User: What surface of the target does this binder cover?

Advisor: It covers a patch of helices and adjoining loops, where small nonpolar side chains lie among aspartates. The target is 1-(5-phosphoribosyl)-5-[(5-phosphoribosylamino)methylideneamino] imidazole-4-carboxamide isomerase from Halomarina, possibly just one domain of it. All structures and binding effects here are computed, not measured, and may be mistaken.

User: The target sequence is: MFPTFEVVPAVDVQDGQVVQLVGGERGTGKRYGDPVEAAQRWVEAGARTLHLVDLDGAFEGERANADAIAAVVDAVDVPVQMGGGIRTAADARVLLDAGVDRVILGTAAVETPDIVADLSADYPEGVLVSLDAKGGEVVVSGWTEGTGLDPAEAAERYADLGAVGILFTDVDVEGQLEGVRTDPVRRLVEATSIPVVASGGVATLDDVRALRETGAAAVVVGTALYEGRFTLADAMDA

The starting design, an 82-residue minibinder, is: PSIEERLRDEEFREKVREDIKEFLERFVENGGKENEYMPFIVGFGHEMKEKYGLTITEARILRKELRPNLRRYFEEYFEENR

A model of the two together, with the target as the first chain:
């Protein structure tokens, strides 16, 4: 997973549309059209992986955008990683069997860590764990509940359970285009034996370079790409 | 032979394409609907896993390789039977 550094475009879906939220808050953000068209444009622009989120699933705990997800998976030939609303091993298995390359488990992995081991046994490259951090601690339930868990300690446990990578989201900077914090990412990269995918706060090519220099294997970029602050091609070359 | 090697054999691929059509007919006869594409492709993969003795990974590869056929046959069936 990520043999060379990648910039991974985000395709966040709400009500069947691409949306980029402000600070990850429900009911905010701008719409950017059809998910299939967005996914195809990113692949044409050079994306080697796509990051999909079912925002309705993440907020409501139900899988709401199944048709859009299936259409994106069918329309592109690059790996697709997907999160939002994945509450059970059965939910994850359906997505993996439908062609999603990796499922991203957040709250479910924190509440029931054995789900990571169970899925990894049958899908050895199929599980990413999302660690969303606010104020230096792992948060769950759409960023509304603190856990007291240190991201670096949690990451090593999930590596032992069979996760193939950690998606690290800095909640404090997500979707705000105000720059990135590198120390939390670097600390996580140094603490874990599996790849770290960084997310949150990327506004400029300097931010991409800074995250690459932490040793992150990839960076997920949303709003900055959709607003045209830089091209995907320039970011991949950063 | 790996599932990838088997799928290079056009005779085997044609057999699997026929399996898609047969499964689709049963799916619809059992109440499958136009808005149930994901249940269709997952169910097909499970049936192929059992029929051909595949591992979970092999079934996922087979489904990925036949993805264009799965979508086209599904859409054409419901278009023609509206």
């Amino acid at each position: 997973m990520f043999p060379t550094f990648e910039v991974v475009p985000a395709v966040d879906v709400q009500d069947g549309q691409v949306v980029q939220l402000v600070g990850g808050e429900r009911g905010t953000g701008k719409r950017y059209g059809d998910p299939v068209e967005a996914a195809q444009r990113w692949v044409e622009a050079g994306a080697r992986t796509l990051h999909l989120v079912d925002l309705d699933g993440a907020f409501e705990g139900e899988r709401a955008n199944a048709d859009a997800i299936a259409a994106v998976v069918d329309a592109v030939d690059v790996p697709v990683q997907m999160g939002g609303g994945i509450r059970t091993a059965a939910d994850a298995r359906v997505l993996l069997d439908a062609g999603v390359d990796r499922v991203i488990l957040g709250t479910a992995a924190v509440e029931t860590p054995d789900i990571v081991a169970d899925l990894s046994a049958d899908y050895p490259e199929g599980v990413l764990v999302s660690l969303d951090a606010k104020g230096g601690e792992v948060v769950v339930s759409g960023w509304t509940e603190g856990t007291g868990l240190d991201p670096a300690e949690a990451a090593e446990r999930y590596a032992d359970l069979g996760a193939v990578g950690i998606l690290f989201t800095d909640v404090d900077v997500e979707g705000q285009l105000e720059g990135v914090r590198t120390d939390p990412v670097r600390r996580l990269v140094e603490a874990t034996s599996i790849p770290v995918v960084a997310s949150g706060g990327v506004a400029t090519l300097d931010d991409v370079r800074a995250l690459r220099e932490t040793g992150a294997a990839a960076v997920v970029v949303g709003t900055a790409l959709y607003e045209g602050r830089f091209t995907l091609a320039d970011a991949m070359d950063a | 032979p790996s599932i990838e090697e088997r799928l290079r054999d056009e005779e085997f691929r044609e057999k699997v394409r026929e399996d898609i059509k047969e499964f689709l007919e049963r799916f619809v006869e059992n109440g499958g609907k136009e808005n149930e594409y994901m249940p269709f492709i997952v169910g097909f993969g499970h049936e192929m896993k059992e029929k051909y003795g595949l591992t979970i990974t092999e079934a996922r590869i087979l489904r990925k390789e036949l993805r264009p056929n799965l979508r086209r046959y599904f859409e054409e069936y419901f278009e023609e039977n509206r």

In the first trial, does K33E weaken or strengthen binding?

Advisor: It is predicted to strengthen it, so K33E is carried into the current lead. Binder position 33 lies in a loop, where neither lysine nor glutamate keeps in contact with the target. The contacts do not explain the gain.

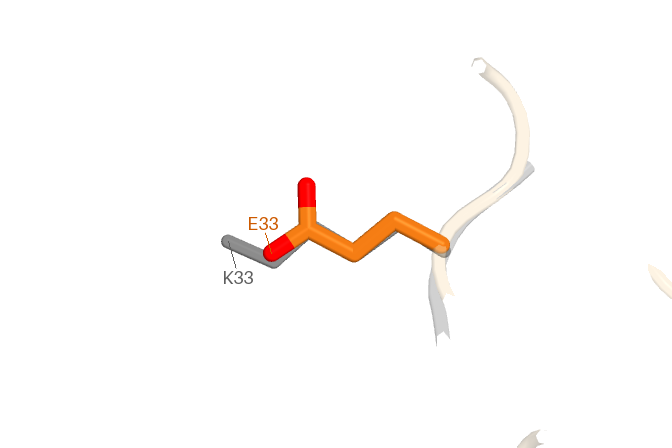
K33E, with no target residue near enough to draw; close-ups show old side chains in gray, new ones in orange and target residues in blue. Here and below, any dashes link polar atoms that lie close in one sampled model; a bond that most other predictions lack is treated as absent in the text.

User: How would you classify the effect of I41V with R71K on binding: increased, decreased or unchanged?

Advisor: Sharply decreased in the prediction, so both are dropped. In the current lead, I41 on binder helix 3 rests against target A98, and R71 on helix 4 forms a salt bridge with target D74. The variant cannot be placed reliably. Both replacements are shorter and may fall short of their partners, but their effects cannot be separated.

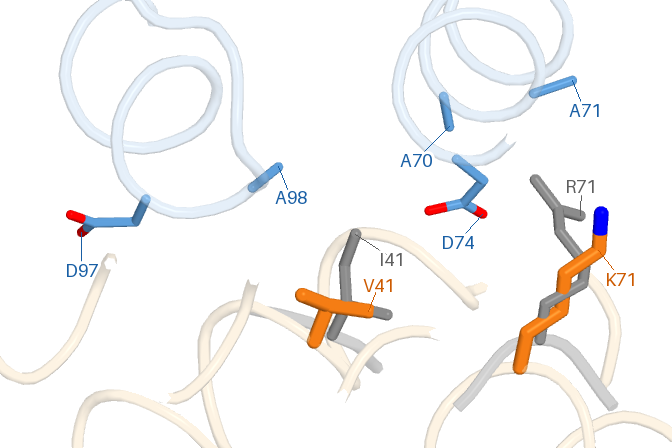
I41V and R71K, with target A70, A71, D74, D97 and A98.

User: Is binding preserved in the variant with M38L and R63Q?

Advisor: Preserved and improved, the model suggests, and both join the current lead. On binder helix 3, M38 lies against target A66, I69, A70, V94, L95 and A98, whereas leucine keeps only A66 and A98. On helix 4, R63 pairs with target D74 and hydrogen-bonds to the A98 backbone, whereas glutamine bonds to the D97 backbone.

Nearby, binder K64 gains a salt bridge with target D101. Binder R67 trades the target's V73 backbone and D77 for a D74 salt bridge and a hydrogen bond to the A98 backbone. This rearrangement may account for the gain, though neither substitution can be credited alone.

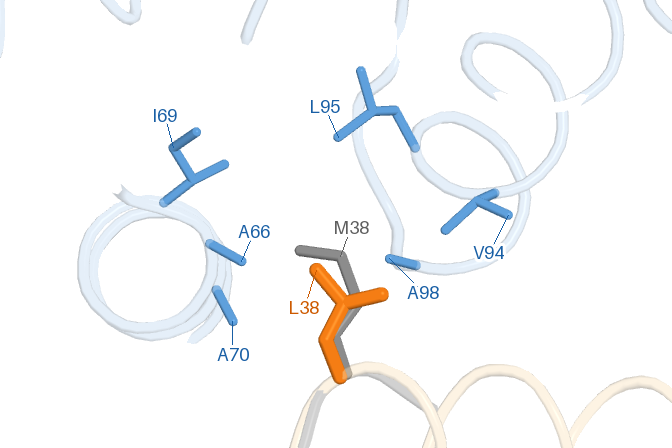
M38L, with target A66, I69, A70, V94, L95 and A98.

User: Were the binder to carry H46K and R60L, how would it fare against the current lead?

Advisor: Likely far worse, so neither is kept. H46, on binder helix 3, hydrogen-bonds to target D97. R60, on helix 4, bonds to the backbone of target L96 and V100 while lying against L96 and Y123. With both replaced, no dependable binding position emerges. Leucine's side chain cannot donate hydrogen bonds, a plausible cause, but H46K may contribute too.

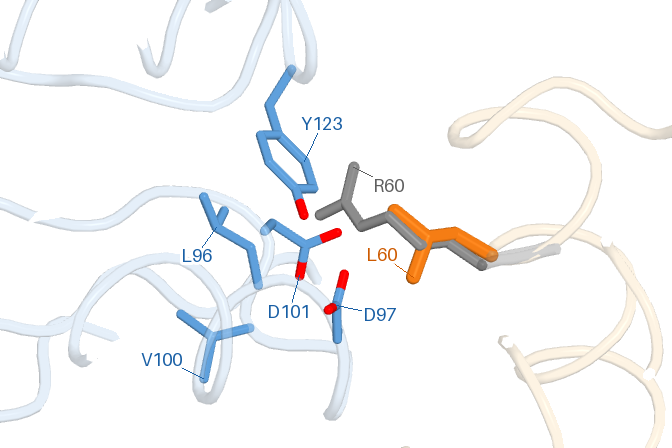
R60L, with target L96, D97, V100, D101 and Y123.

User: Does R71Y strengthen binding or weaken it?

Advisor: It greatly weakens predicted binding and is discarded. The binder's R71 salt bridge to target D74 needs a positive charge, which tyrosine lacks, and the modelled complex becomes uncertain. As a lone substitution, this points to R71 itself being important.

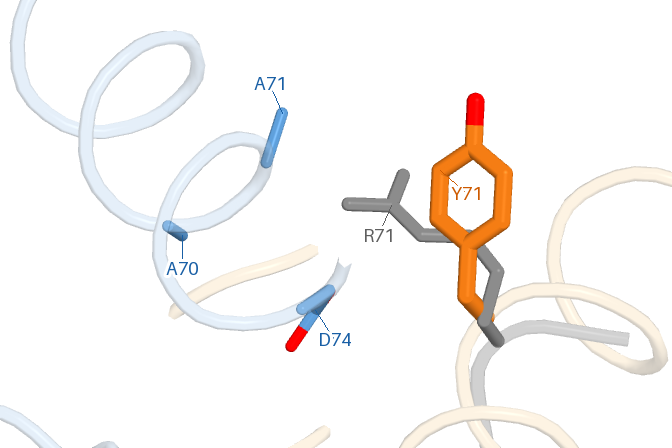
R71Y, with target A70, A71 and D74.

User: With R67E, is binding increased, decreased or unchanged?

Advisor: Decreased by a wide margin, as computed, and the current lead stands. From binder helix 4, R67 lies against target D74, pairs with its charge and hydrogen-bonds to the A98 backbone. The glutamate variant has no trustworthy placement. It probably both forfeits those bonds and repels the aspartate.

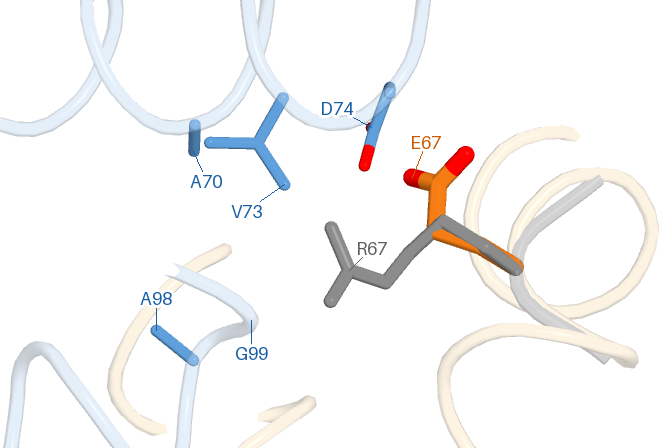
R67E, laid onto the earlier design's pose, with target A70, V73, D74, A98 and G99.

User: Does binding survive K64Q together with R71G?

Advisor: No, it is predicted to be much reduced, and the pair is dropped. These helix 4 residues of the binder form salt bridges, K64 with target D101 and R71 with target D74. Both replacements are neutral, and glycine may also loosen the helix. The model finds no convincing complex, and either change could be responsible.

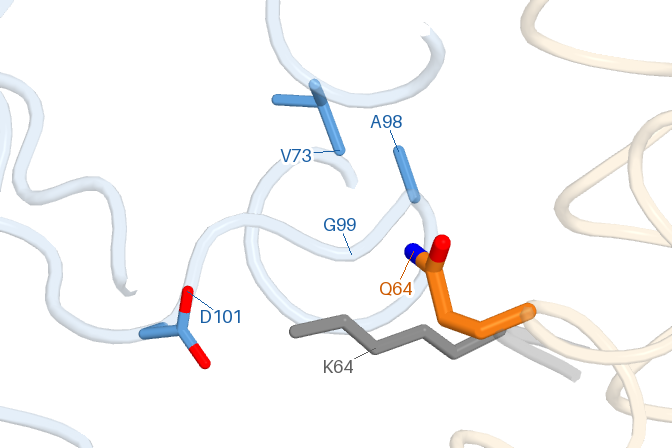
K64Q, with target V73, A98, G99 and D101.

User: How would a binder carrying R67L compare with the current lead?

Advisor: Likely much worse, so arginine stays. Leucine offers neither the charge for target D74 nor a hydrogen bond for the A98 backbone, and the binder's position is left unresolved. Since a neutral residue fares badly too, repulsion is probably not the whole story for R67E. Losing arginine's own interactions fits both results.

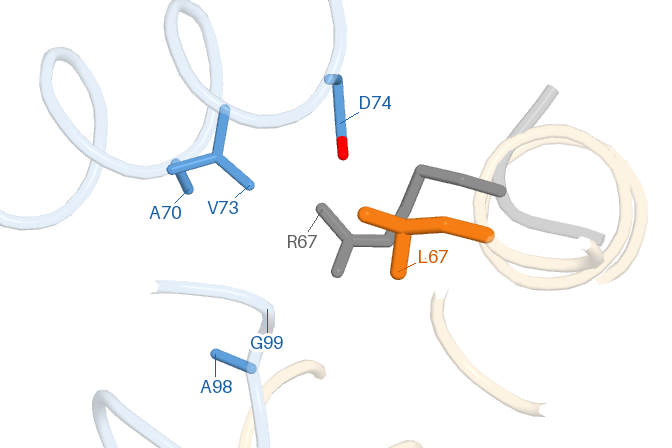
R67L, with target A70, V73, D74, A98 and G99.

User: Does L38T weaken or strengthen binding?

Advisor: Neither; predicted binding is about steady, and the current lead keeps leucine. Binder L38 sits against target A66 and A98, while the smaller threonine only grazes A66, A70, V94 and A98. Methionine, leucine and threonine all appear workable, suggesting that close packing here is not decisive.

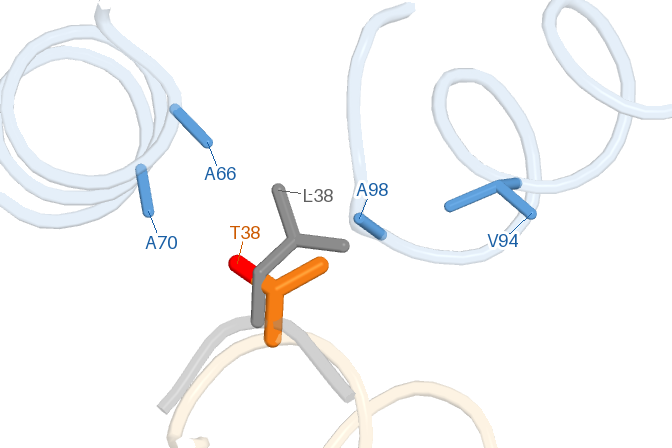
L38T, with target A66, A70, V94 and A98.

User: How would you classify the effect of K64L?

Advisor: Predicted binding is strongly decreased, so lysine remains. Binder K64 reaches D101 in a target loop, a salt bridge that leucine cannot make, and the variant has no reliable docked arrangement. This trial isolates position 64 and suggests that its positive charge matters in the current lead.

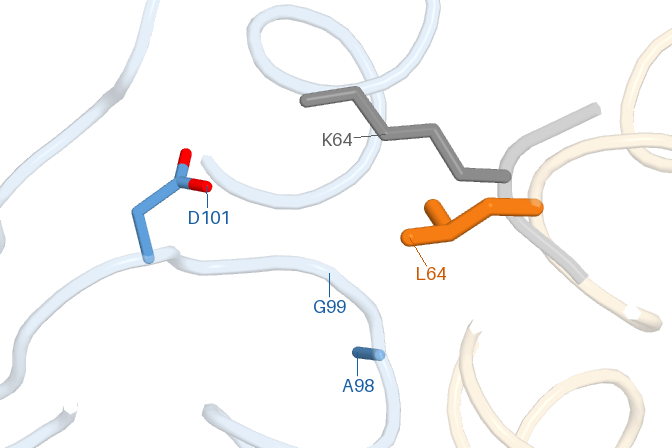
K64L, with target A98, G99 and D101.

User: Is binding preserved with R60K and R67H?

Advisor: No, it falls steeply in the model, and both are set aside. Binder R60 bonds to the backbone of target L96 and V100, while R67 engages D74 and the A98 backbone. It is unclear where the variant would sit. Lysine keeps the charge but lacks arginine's broad, forked hydrogen-bonding tip, and histidine is shorter and mostly neutral. Given the other substitutions at 67, R67H could suffice, so the cost of R60K is unknown.

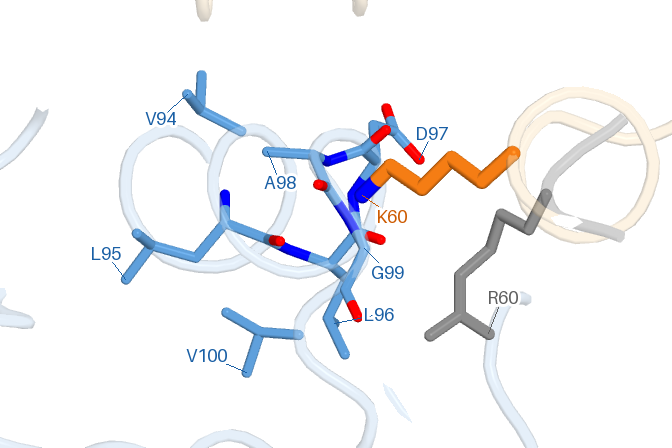
R60K, laid onto the earlier design's pose, with target V94, L95, L96, D97, A98, G99 and V100.

User: Were the binder to carry P39E, how would it fare?

Advisor: Likely better than the current lead, so P39E is carried forward. Neither proline nor glutamate at this position on binder helix 3 makes lasting target contact. Removing proline might steady the helix that presents L38, I41 and V42, but that is an inference the contacts cannot confirm.

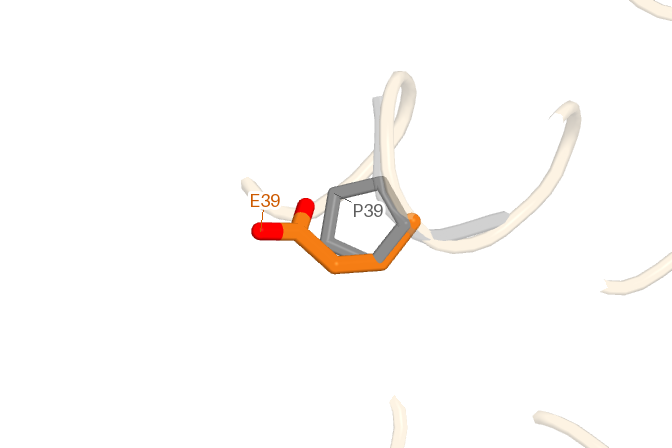
P39E, with no target residue close enough to draw.

User: Is binding weaker or stronger with I56V?

Advisor: Weaker, by the prediction, so isoleucine stays. I56, on binder helix 4, nestles against target D122 and Y123. Valine, one carbon smaller, retains only Y123. The extra bulk probably helps fill this edge of the interface.

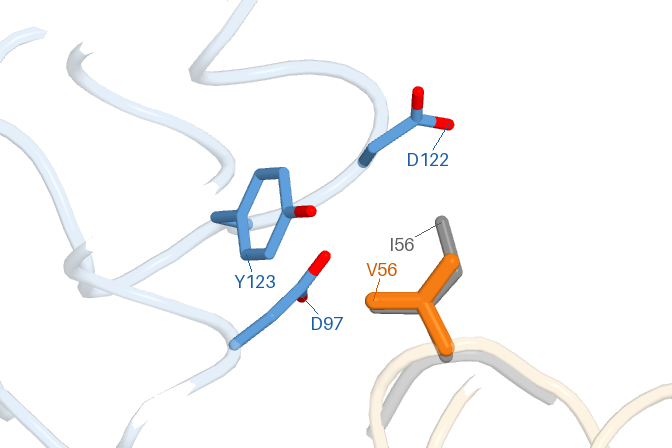
I56V, with target D97, D122 and Y123.

User: Would you class binding with R26E and R72K as increased, decreased or unchanged?

Advisor: Essentially unchanged in the model, and the pair is not adopted. Binder positions 26, on helix 2, and 72, on helix 4, have no persistent target contact before or after. That may be why a pair including a charge reversal is tolerated.

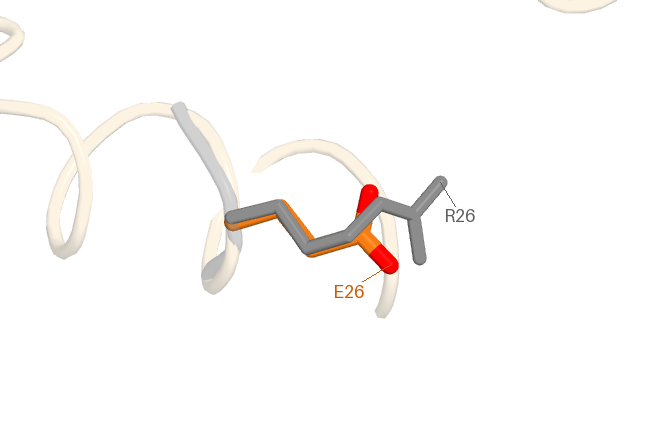
R26E, with no target residue within drawing range.

User: Is binding maintained with Q63V and K64E?

Advisor: No, it is expected to drop heavily, and the current lead holds. Binder Q63 hydrogen-bonds to the target's D97 backbone and K64 pairs with D101, but neither replacement stays in touch with the target. Glutamate may be repelled by D101. Lost positive charge fits every substitution tried at 64, though Q63V's share is unknown.

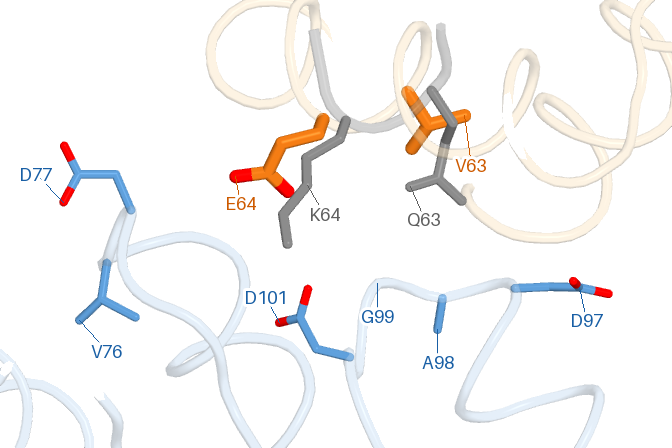
Q63V and K64E, with target V76, D77, D97, A98, G99 and D101.

User: How would a binder with E65D fare beside the current lead?

Advisor: Likely on par, so glutamate is retained. Although position 65 neighbors K64 on binder helix 4, neither acid there holds a target contact. Shortening the side chain while keeping its charge seems to matter little.

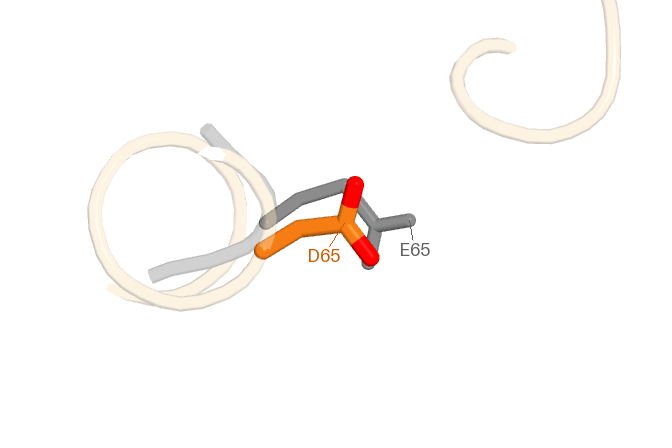
E65D, with no target residue near enough to show.

User: Which design is best overall?

Advisor: The one carrying K33E, M38L, P39E and R63Q. It is predicted to bind far better than the start, with a confidently modelled interface.

Its sequence is: PSIEERLRDEEFREKVREDIKEFLERFVENGGEENEYLEFIVGFGHEMKEKYGLTITEARILQKELRPNLRRYFEEYFEENR

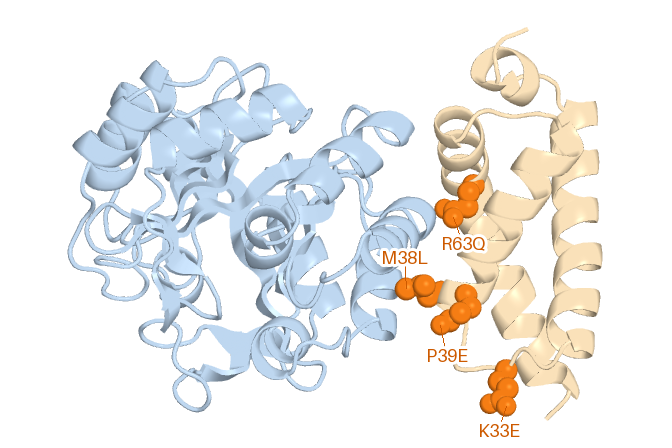
The whole final complex, with the target pale blue, the binder pale orange and side chains that differ from the start as orange spheres.

User: What does this target want from a binder?

Advisor: The predictions favor positive side chains along binder helix 4, facing the target's aspartates: lysine at 64 for D101, and arginines at 67 and 71 for D74. Single substitutions support each. They also favor keeping the bulk of I56 against target D122 and Y123. R60 and Q63 supply hydrogen bonds to the target backbone, though neither is tested alone.

On binder helix 3, nonpolar L38, I41 and V42 cover the patch around target A98, with some latitude at 38. Y37 and H46 add modelled hydrogen bonds to target D74 and D97. Away from the contacts, glutamate is favored at binder positions 33 and 39.

The predictions argue against neutral or acidic replacements at binder positions 64, 67 and 71, and against shrinking I56. They also warrant caution with lysine in place of an interface arginine, although that evidence comes only from paired substitutions.